Sequence changes in a minibinder directed at a bacterial DUF2958 domain-containing protein

The binder covers a surface of the target, a bacterial DUF2958 domain-containing protein, that is assembled from a helix, several strands and their neighbouring loops. Aromatic and aliphatic side chains lie there beside a group of glutamates. The binder is a three-helix minibinder of 76 residues. All structures and binding outcomes described here are computed, not measured in the laboratory.

Target sequence: MSMRTTDPAFDLMPREIREAIPALYAQDGKGDEATVYVKFFLPATSWTWYATEFDPEDGIFFGLVVGHETELGNFALAELQQVSRYSGAILVERDLYFTPKTLAEVRRELAGQR

Starting binder sequence: MDDEYREFLIRRMAELEERLERHASRDTRDIRRARKRLEEIKRALARGDLISALIYVLRLERIIRRAEREEEEEEQ

The two are predicted to dock like this:
């Protein structure tokens, strides 16, 4: 049985999130008070993406990218999809238990998960 | 499979490095960020972390595409 699109963790941008997440630059000036609306991750790795903003025309997010370093920056929906295609059996997932919270809260959680 | 994909990533990195050097005289923030990504790719490949290497390649390519678009606009 192949991985099916019916698993909600593989629907990275469901309508609910697309309607809630603001456009690029909409949270400029908020700093760590900016709200994170969605979390993606690659199982069995440390790679995690937290998005605060999204441009549906270009498929570009802004948010916090956690890899070997943690940094704010842009990342594309297409990049997450390409990572999934390479890994084959390990796909980028949306964290279904993530609830919207500020970057400050996310940073505190990351520091405490150590 | 991993050997073939490692060779693919090395080849893609070399292509992106060549494209980056066409714009390197600008010494912009994007060029500096692209050089950092290139070093991250090399380190990931050296430790056999092909997933991270791929992620850094994808991020580098987006930066380079942006630099290429900016130069094209200036030439018009």
């Amino acid at each position: 049985m192949s991985m099916r699109t019916t698993d909600p963790a593989f629907d990275l941008m469901p309508r609910e999130i697309r309607e809630a997440i603001p456009a690029l630059y909409a949270q400029d000036g908020k700093g760590d008070e900016a709200t994170v609306y969605v979390k993606f991750f690659l199982p069995a790795t440390s790679w995690t993406w937290y998005a605060t903003e999204f441009d549906p025309e270009d498929g570009i997010f802004f948010g916090l990218v956690v890899g070997h370093e943690t940094e704010l920056g842009n990342f594309a929906l297409a990049e997450l999809q390409q990572v999934s295609r390479y890994s084959g059996a390990i796909l980028v997932e949306r964290d279904l238990y993530f609830t919207p919270k500020t970057l400050a809260e996310v940073r505190r959680e990351l520091a405490g998960q150590r | 499979m991993d050997d073939e994909y490692r060779e693919f990533l090395i080849r893609r990195m070399a292509e992106l490095e060549e494209r980056l050097e066409r714009h390197a005289s600008r010494d912009t923030r994007d060029i500096r960020r692209a050089r950092k990504r290139l070093e991250e790719i090399k380190r990931a490949l050296a430790r056999g972390d092909l997933i991270s290497a791929l992620i850094y390649v994808l991020r580098l390519e987006r930066i380079i595409r942006r630099a290429e678009r900016e130069e094209e606009e200036e030439e018009q």

In the starting model, binder helix 3 lies across target W47, W49 and V65 and along the target helix bearing E79, Q82, V83 and Y86. Binder helix 2 faces target H68, E69 and E71, while helix 1 reaches target Y86. Each candidate is made from, and compared with, the best design so far, called the current lead.

1. K36N+L50M+S52F in the binder is expected to lower affinity for the target sharply. In the starting design, K36 on helix 2 forms a salt bridge with target E69; on helix 3, S52 hydrogen-bonds to target W47 and L50 has no stable contact. The candidate cannot be placed reliably on the target. Phenylalanine may be too bulky for the serine's site, but the changes are not separated.

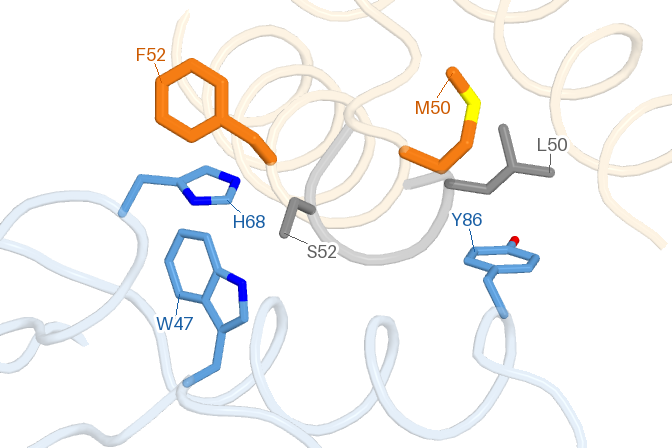
Binder S52F and L50M with target W47, H68 and Y86, showing old side chains in gray, new ones in orange and target residues in blue. These views use one predicted model apiece and draw its polar contacts as dashes; the discussion ignores those that don't recur across predictions.

2. The binder receives D49E+L54M+Y56Q, and the predicted outcome for binding is a decline. Loop residue 49 now grazes target H68. On helix 3, M54 adds target V83 to its contact with Y86, and Q56 still rests against target W47. Binder R59 and R62 each lose an interaction with target N74. Removing the aromatic ring beside the tryptophan is one possible cause.

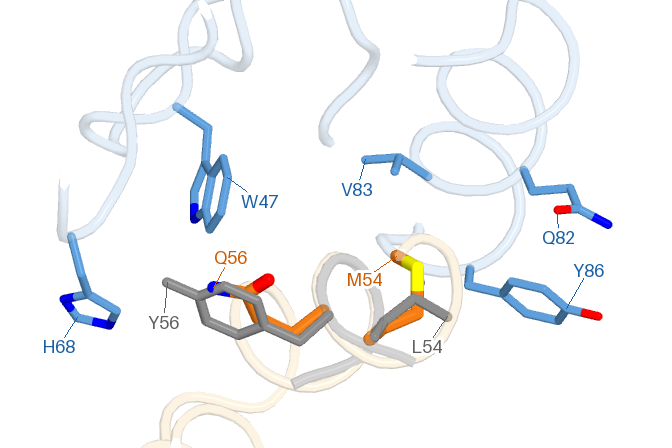
Binder L54M and Y56Q with target W47, H68, V83 and Y86.

3. Modelling Y5F+L54M+L58F suggests poorer binding to the target. F5 on helix 1 stays against target Y86, and M54 and F58 on helix 3 both gain contact with target V83. However, binder R59 and R62 lose their hydrogen bonds to the backbone of target N74, perhaps because the new side chains seat the helix differently.

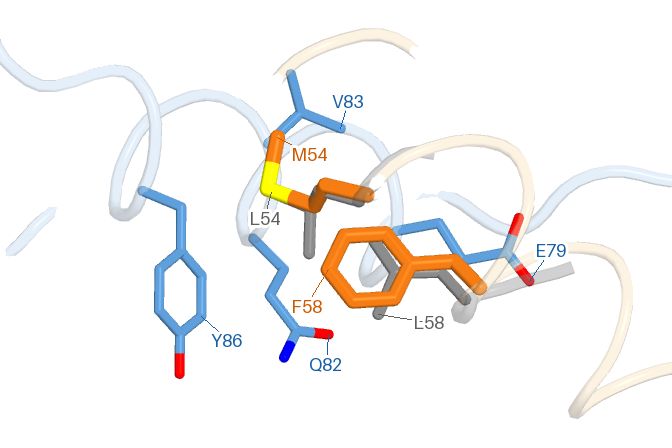
Binder L58F and L54M with target E79, Q82, V83 and Y86.

4. If R62T is made, binding is predicted to be better. On helix 3, an arginine that contacts target N74 and pairs with E79 gives way to a threonine that hydrogen-bonds to E79. Binder L58 takes over from I55 against target V83, and R59 loses its bond to target N74. The shorter side chain may let the helix settle more favorably. This candidate becomes the current lead.

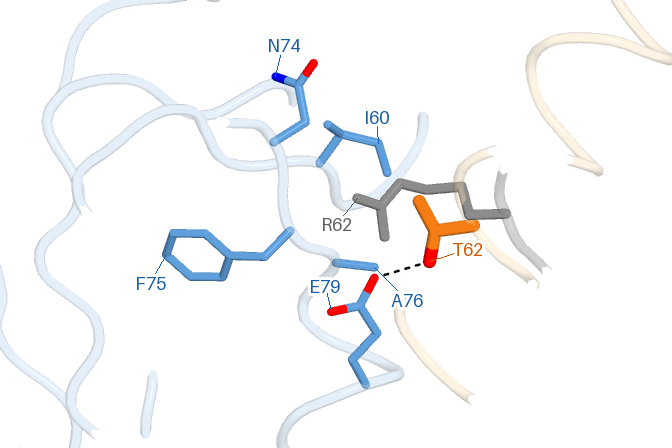
Binder R62T with target N74, F75, A76 and E79.

5. L58P is expected to lower affinity greatly. The leucine lies against target E79, Q82 and V83, whereas the proline candidate has no dependable binding mode. Proline lacks the backbone amide hydrogen that a helix needs, so it probably distorts helix 3 as well as removing this packing.

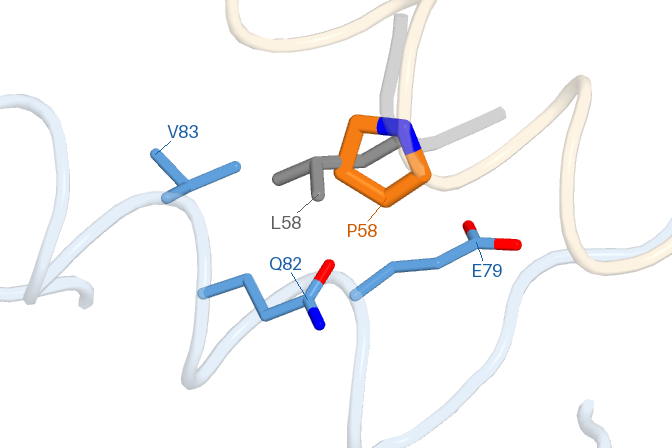
Binder L58P with target E79, Q82 and V83.

6. The changes Y5Q+L58Y+R59K are made, and the computed outcome is a steep decline. In the current lead, Y5 meets target Y86, L58 sits against the target helix, and R59 on helix 3 lies on target V65 while pairing with E71. The altered complex is too uncertain to show new contacts, and no single change can be blamed.

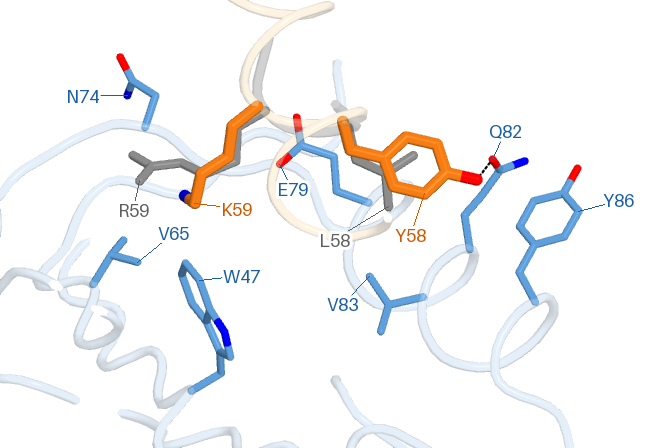
Binder L58Y and R59K with target V65, N74, E79, Q82 and V83.

7. Scoring R47Q predicts better binding to the target. This helix 2 position only brushes target H68, as either arginine or glutamine. Nearby, however, binder D49 and S52 gain hydrogen bonds to H68, and S52 also packs against it, although K36 loses its salt bridge to target E69. Removing a long cationic side chain plausibly lets these neighbours approach the histidine. R47Q is carried forward with R62T.

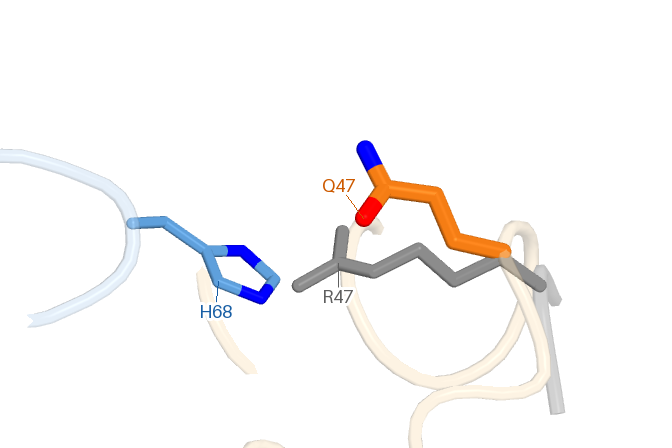
Binder R47Q with target H68.

8. If K36R is made, modelled binding is likely to be comparable. In the current lead, this helix 2 lysine pairs with target E71; arginine, with its broader charged group, reaches both E69 and E71. The added salt bridge brings no evident benefit, possibly because water competes for these charges, and lysine is retained.

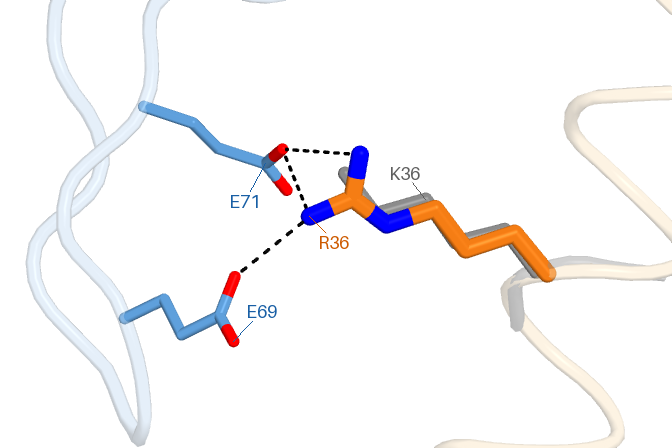
Binder K36R with target E69 and E71.

9. Y56F is expected to lower affinity. The ring on helix 3 still lies against target W47 and H68, but without the hydroxyl it cannot hydrogen-bond to the H68 backbone. Binder K36 regains its salt bridge to target E69, which does not compensate. The hydroxyl therefore appears to help fasten the binder to this target loop.

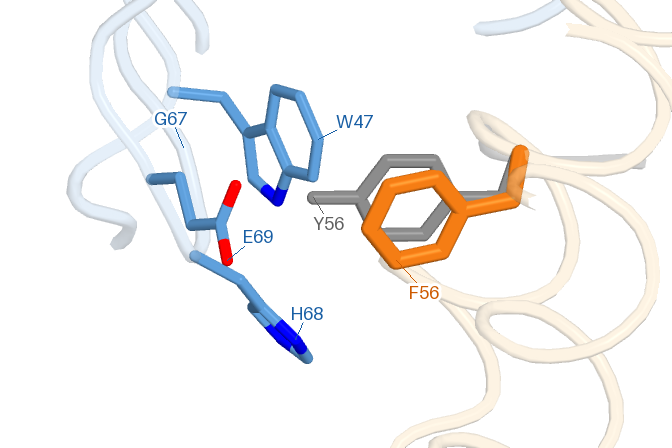
Binder Y56F with target W47, G67, H68 and E69.

10. Helix 3 receives S52D+L58N+R59M, and the predicted outcome is a large decline. D52 keeps hydrogen bonds to target W47 and H68 but no longer packs against them. N58 retains target E79 while losing Q82 and V83. M59 gives up the arginine's contacts, which in the current lead involve target V65, N74 and E79. Binder Y56 also loses its bond to the H68 backbone. Any of these losses could contribute.

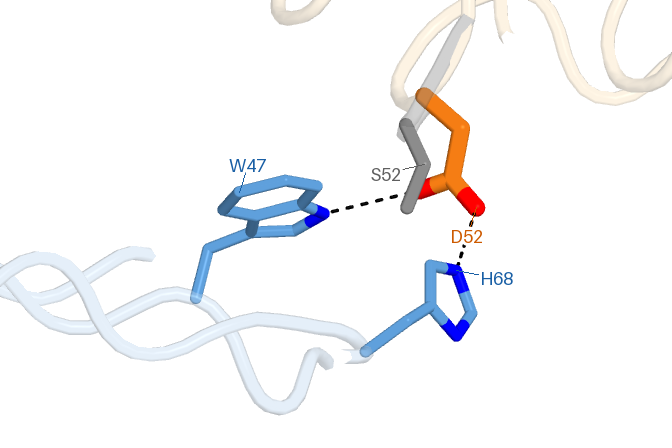
Binder S52D with target W47 and H68.

11. Modelling L58F alone suggests poorer binding. Phenylalanine keeps the leucine's contacts with target E79, Q82 and V83 and adds Y86, so the contacts do not explain the result. A rigid ring may fit the target helix less comfortably than leucine, which would be consistent with candidate 3.

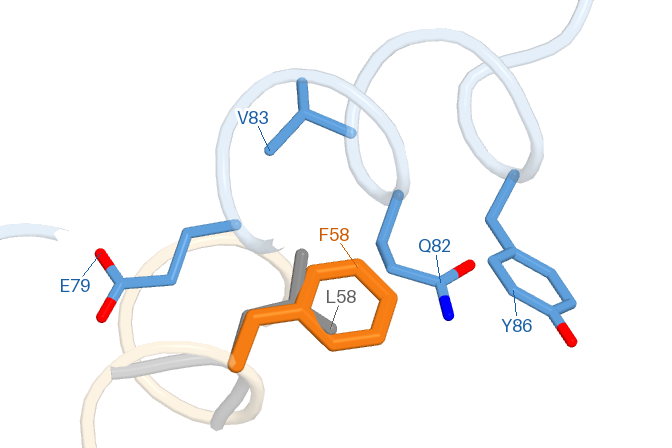
Binder L58F with target E79, Q82, V83 and Y86.

12. If S52D is made alone, binding is predicted to be much poorer. Serine engages both target W47 and H68, whereas aspartate holds only W47. Hydrogen bonds from binder D49 and Y56 to target H68, and from R59 to target N74, also disappear, although K36 regains target E69. A larger, charged group seems to unsettle a closely fitted polar network.

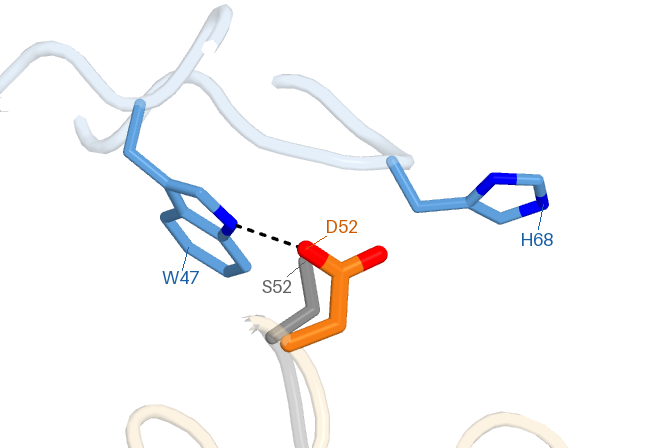
Binder S52D beside target W47 and H68.

13. I55F is expected to lower affinity substantially. The isoleucine on helix 3 occupies a hydrophobic patch formed by target W47, W49 and V83. With phenylalanine, no trustworthy arrangement of the complex emerges. Since both residues are nonpolar, size or shape is the likelier difficulty.

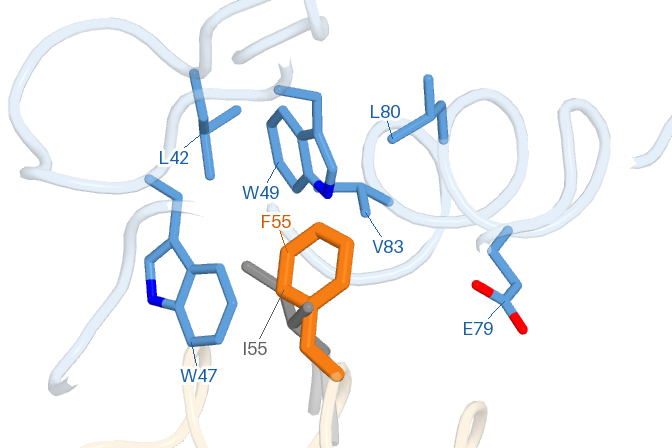
Binder I55F with target L42, W47, W49 and V83.

14. The changes R12F+E40Q+A67V are made, and the computed outcome for binding is an improvement. On helix 1, F12 rests against target Y86, where arginine had no lasting contact. On helix 2, Q40 replaces a negative charge near target E69 and E71 with a hydrogen bond to E71. Position 67 on helix 3 remains out of contact. Binder Y5 gains a hydrogen bond to the Y86 backbone, L58 reaches Y86, and K36 pairs again with E69. Aromatic packing and relief of repulsion are both plausible contributors, though neither is isolated. All three changes enter the current lead.

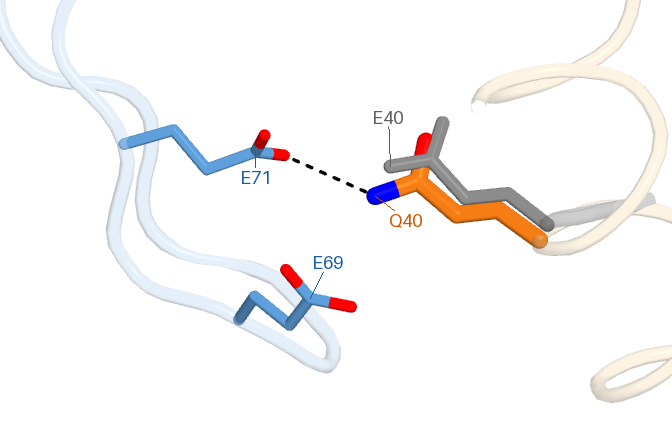
Binder E40Q with target E69 and E71.

15. Scoring S52V+I55T+L58M predicts far poorer binding. In the current lead, S52 bonds to target W47 and H68, I55 meets W47 and W49, and L58 lies along the target helix. The candidate's position on the target is unresolved. Valine removes a hydroxyl, threonine brings polarity to a hydrophobic patch and methionine adds flexibility, but their individual costs are unknown.

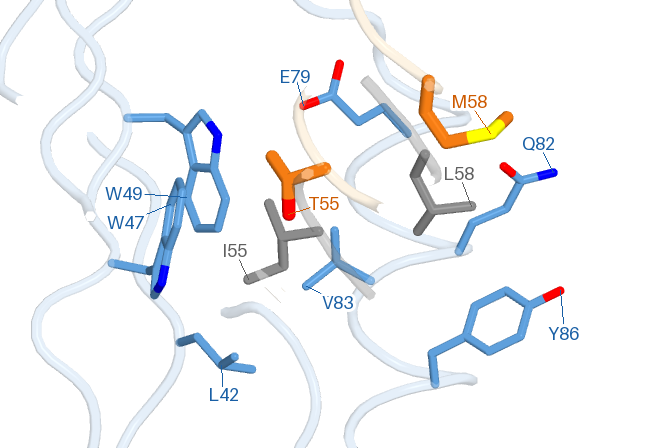
Binder L58M and I55T with target W47, W49, E79, Q82, V83 and Y86.

16. If R59D is made, binding is expected to be much poorer. Arginine lies against target V65 and E79 and hydrogen-bonds to the N74 backbone. The short aspartate reaches only E79, placing like charges together, and binder Y5 and D49 lose interactions with target Y86 and H68, respectively. Both repulsion and lost reach probably matter.

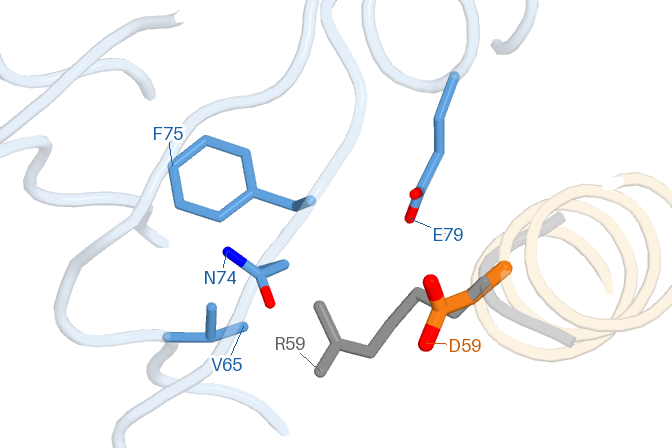
Binder R59D with target V65, N74, F75 and E79.

17. Y5F is expected to leave affinity essentially intact. The helix 1 ring remains against target Y86, while the hydrogen bond to that residue's backbone is lost. Unlike the hydroxyl of binder Y56, this one appears dispensable. The current lead keeps tyrosine.

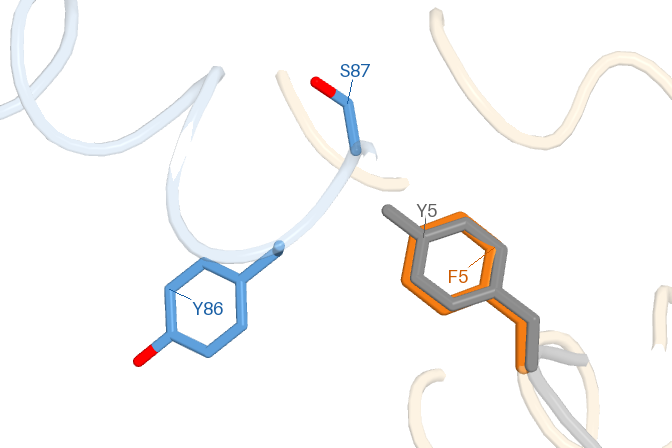
Binder Y5F with target Y86 and S87.

18. The binder receives E61K, and the predicted outcome is no appreciable change in binding. The glutamate on helix 3 has no persistent target contact, and lysine only skims target Q82 and Y86. Charge seems to matter little at this peripheral site, and the change is not adopted.

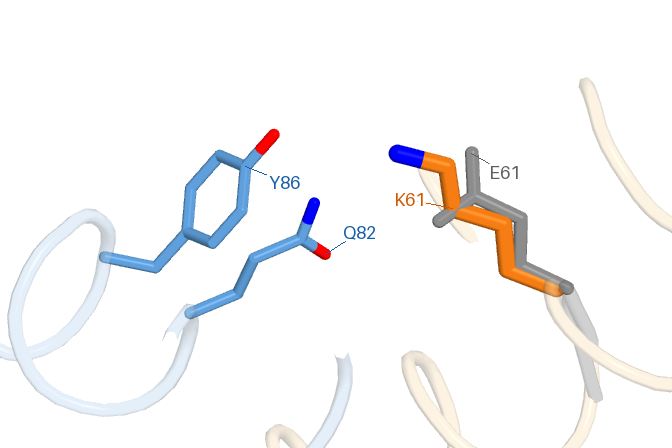
Binder E61K with target Q82 and Y86.

The best design overall is candidate 14, which carries R12F+E40Q+R47Q+R62T+A67V relative to the start. It is predicted to bind far better than the starting design, and its interface is modelled with confidence.

Final binder sequence: MDDEYREFLIRFMAELEERLERHASRDTRDIRRARKRLEQIKRALAQGDLISALIYVLRLETIIRRVEREEEEEEQ

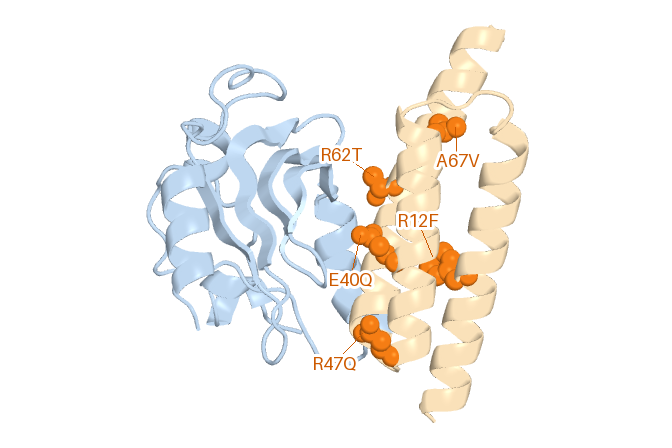
The whole final complex, with the target in pale blue, the binder in pale orange and side chains that differ from the start as orange spheres.

The predictions favor an interface carried by binder helix 3, with moderately sized aliphatic side chains at its centre: I55 on target W47 and W49, and L58 on the target helix, alongside binder L54. At target W47 and H68, they favor a small, neutral hydrogen-bonding residue at binder position 52 and a tyrosine at 56, supported by D49 and by glutamine in place of arginine at 47. Near target E79, position 59 suits a long, positive arginine, whereas 62 does better with a short, polar threonine. On the flanks, the best design sets aromatic residues 5, 8 and 12 against target Y86, and K36, R37 and neutral Q40 toward the acidic patch at target E69 and E71, although the changes at 12 and 40 are assessed only in combination.

The predictions disfavor phenylalanine at binder positions 55 and 58, proline at 58, aspartate at 52 or 59, and loss of the hydroxyl at 56. Y5F, K36R and E61K are tolerated without gain. An added contact does not by itself improve predicted binding; what seems to count is a side chain that fits while preserving its neighbours' interactions.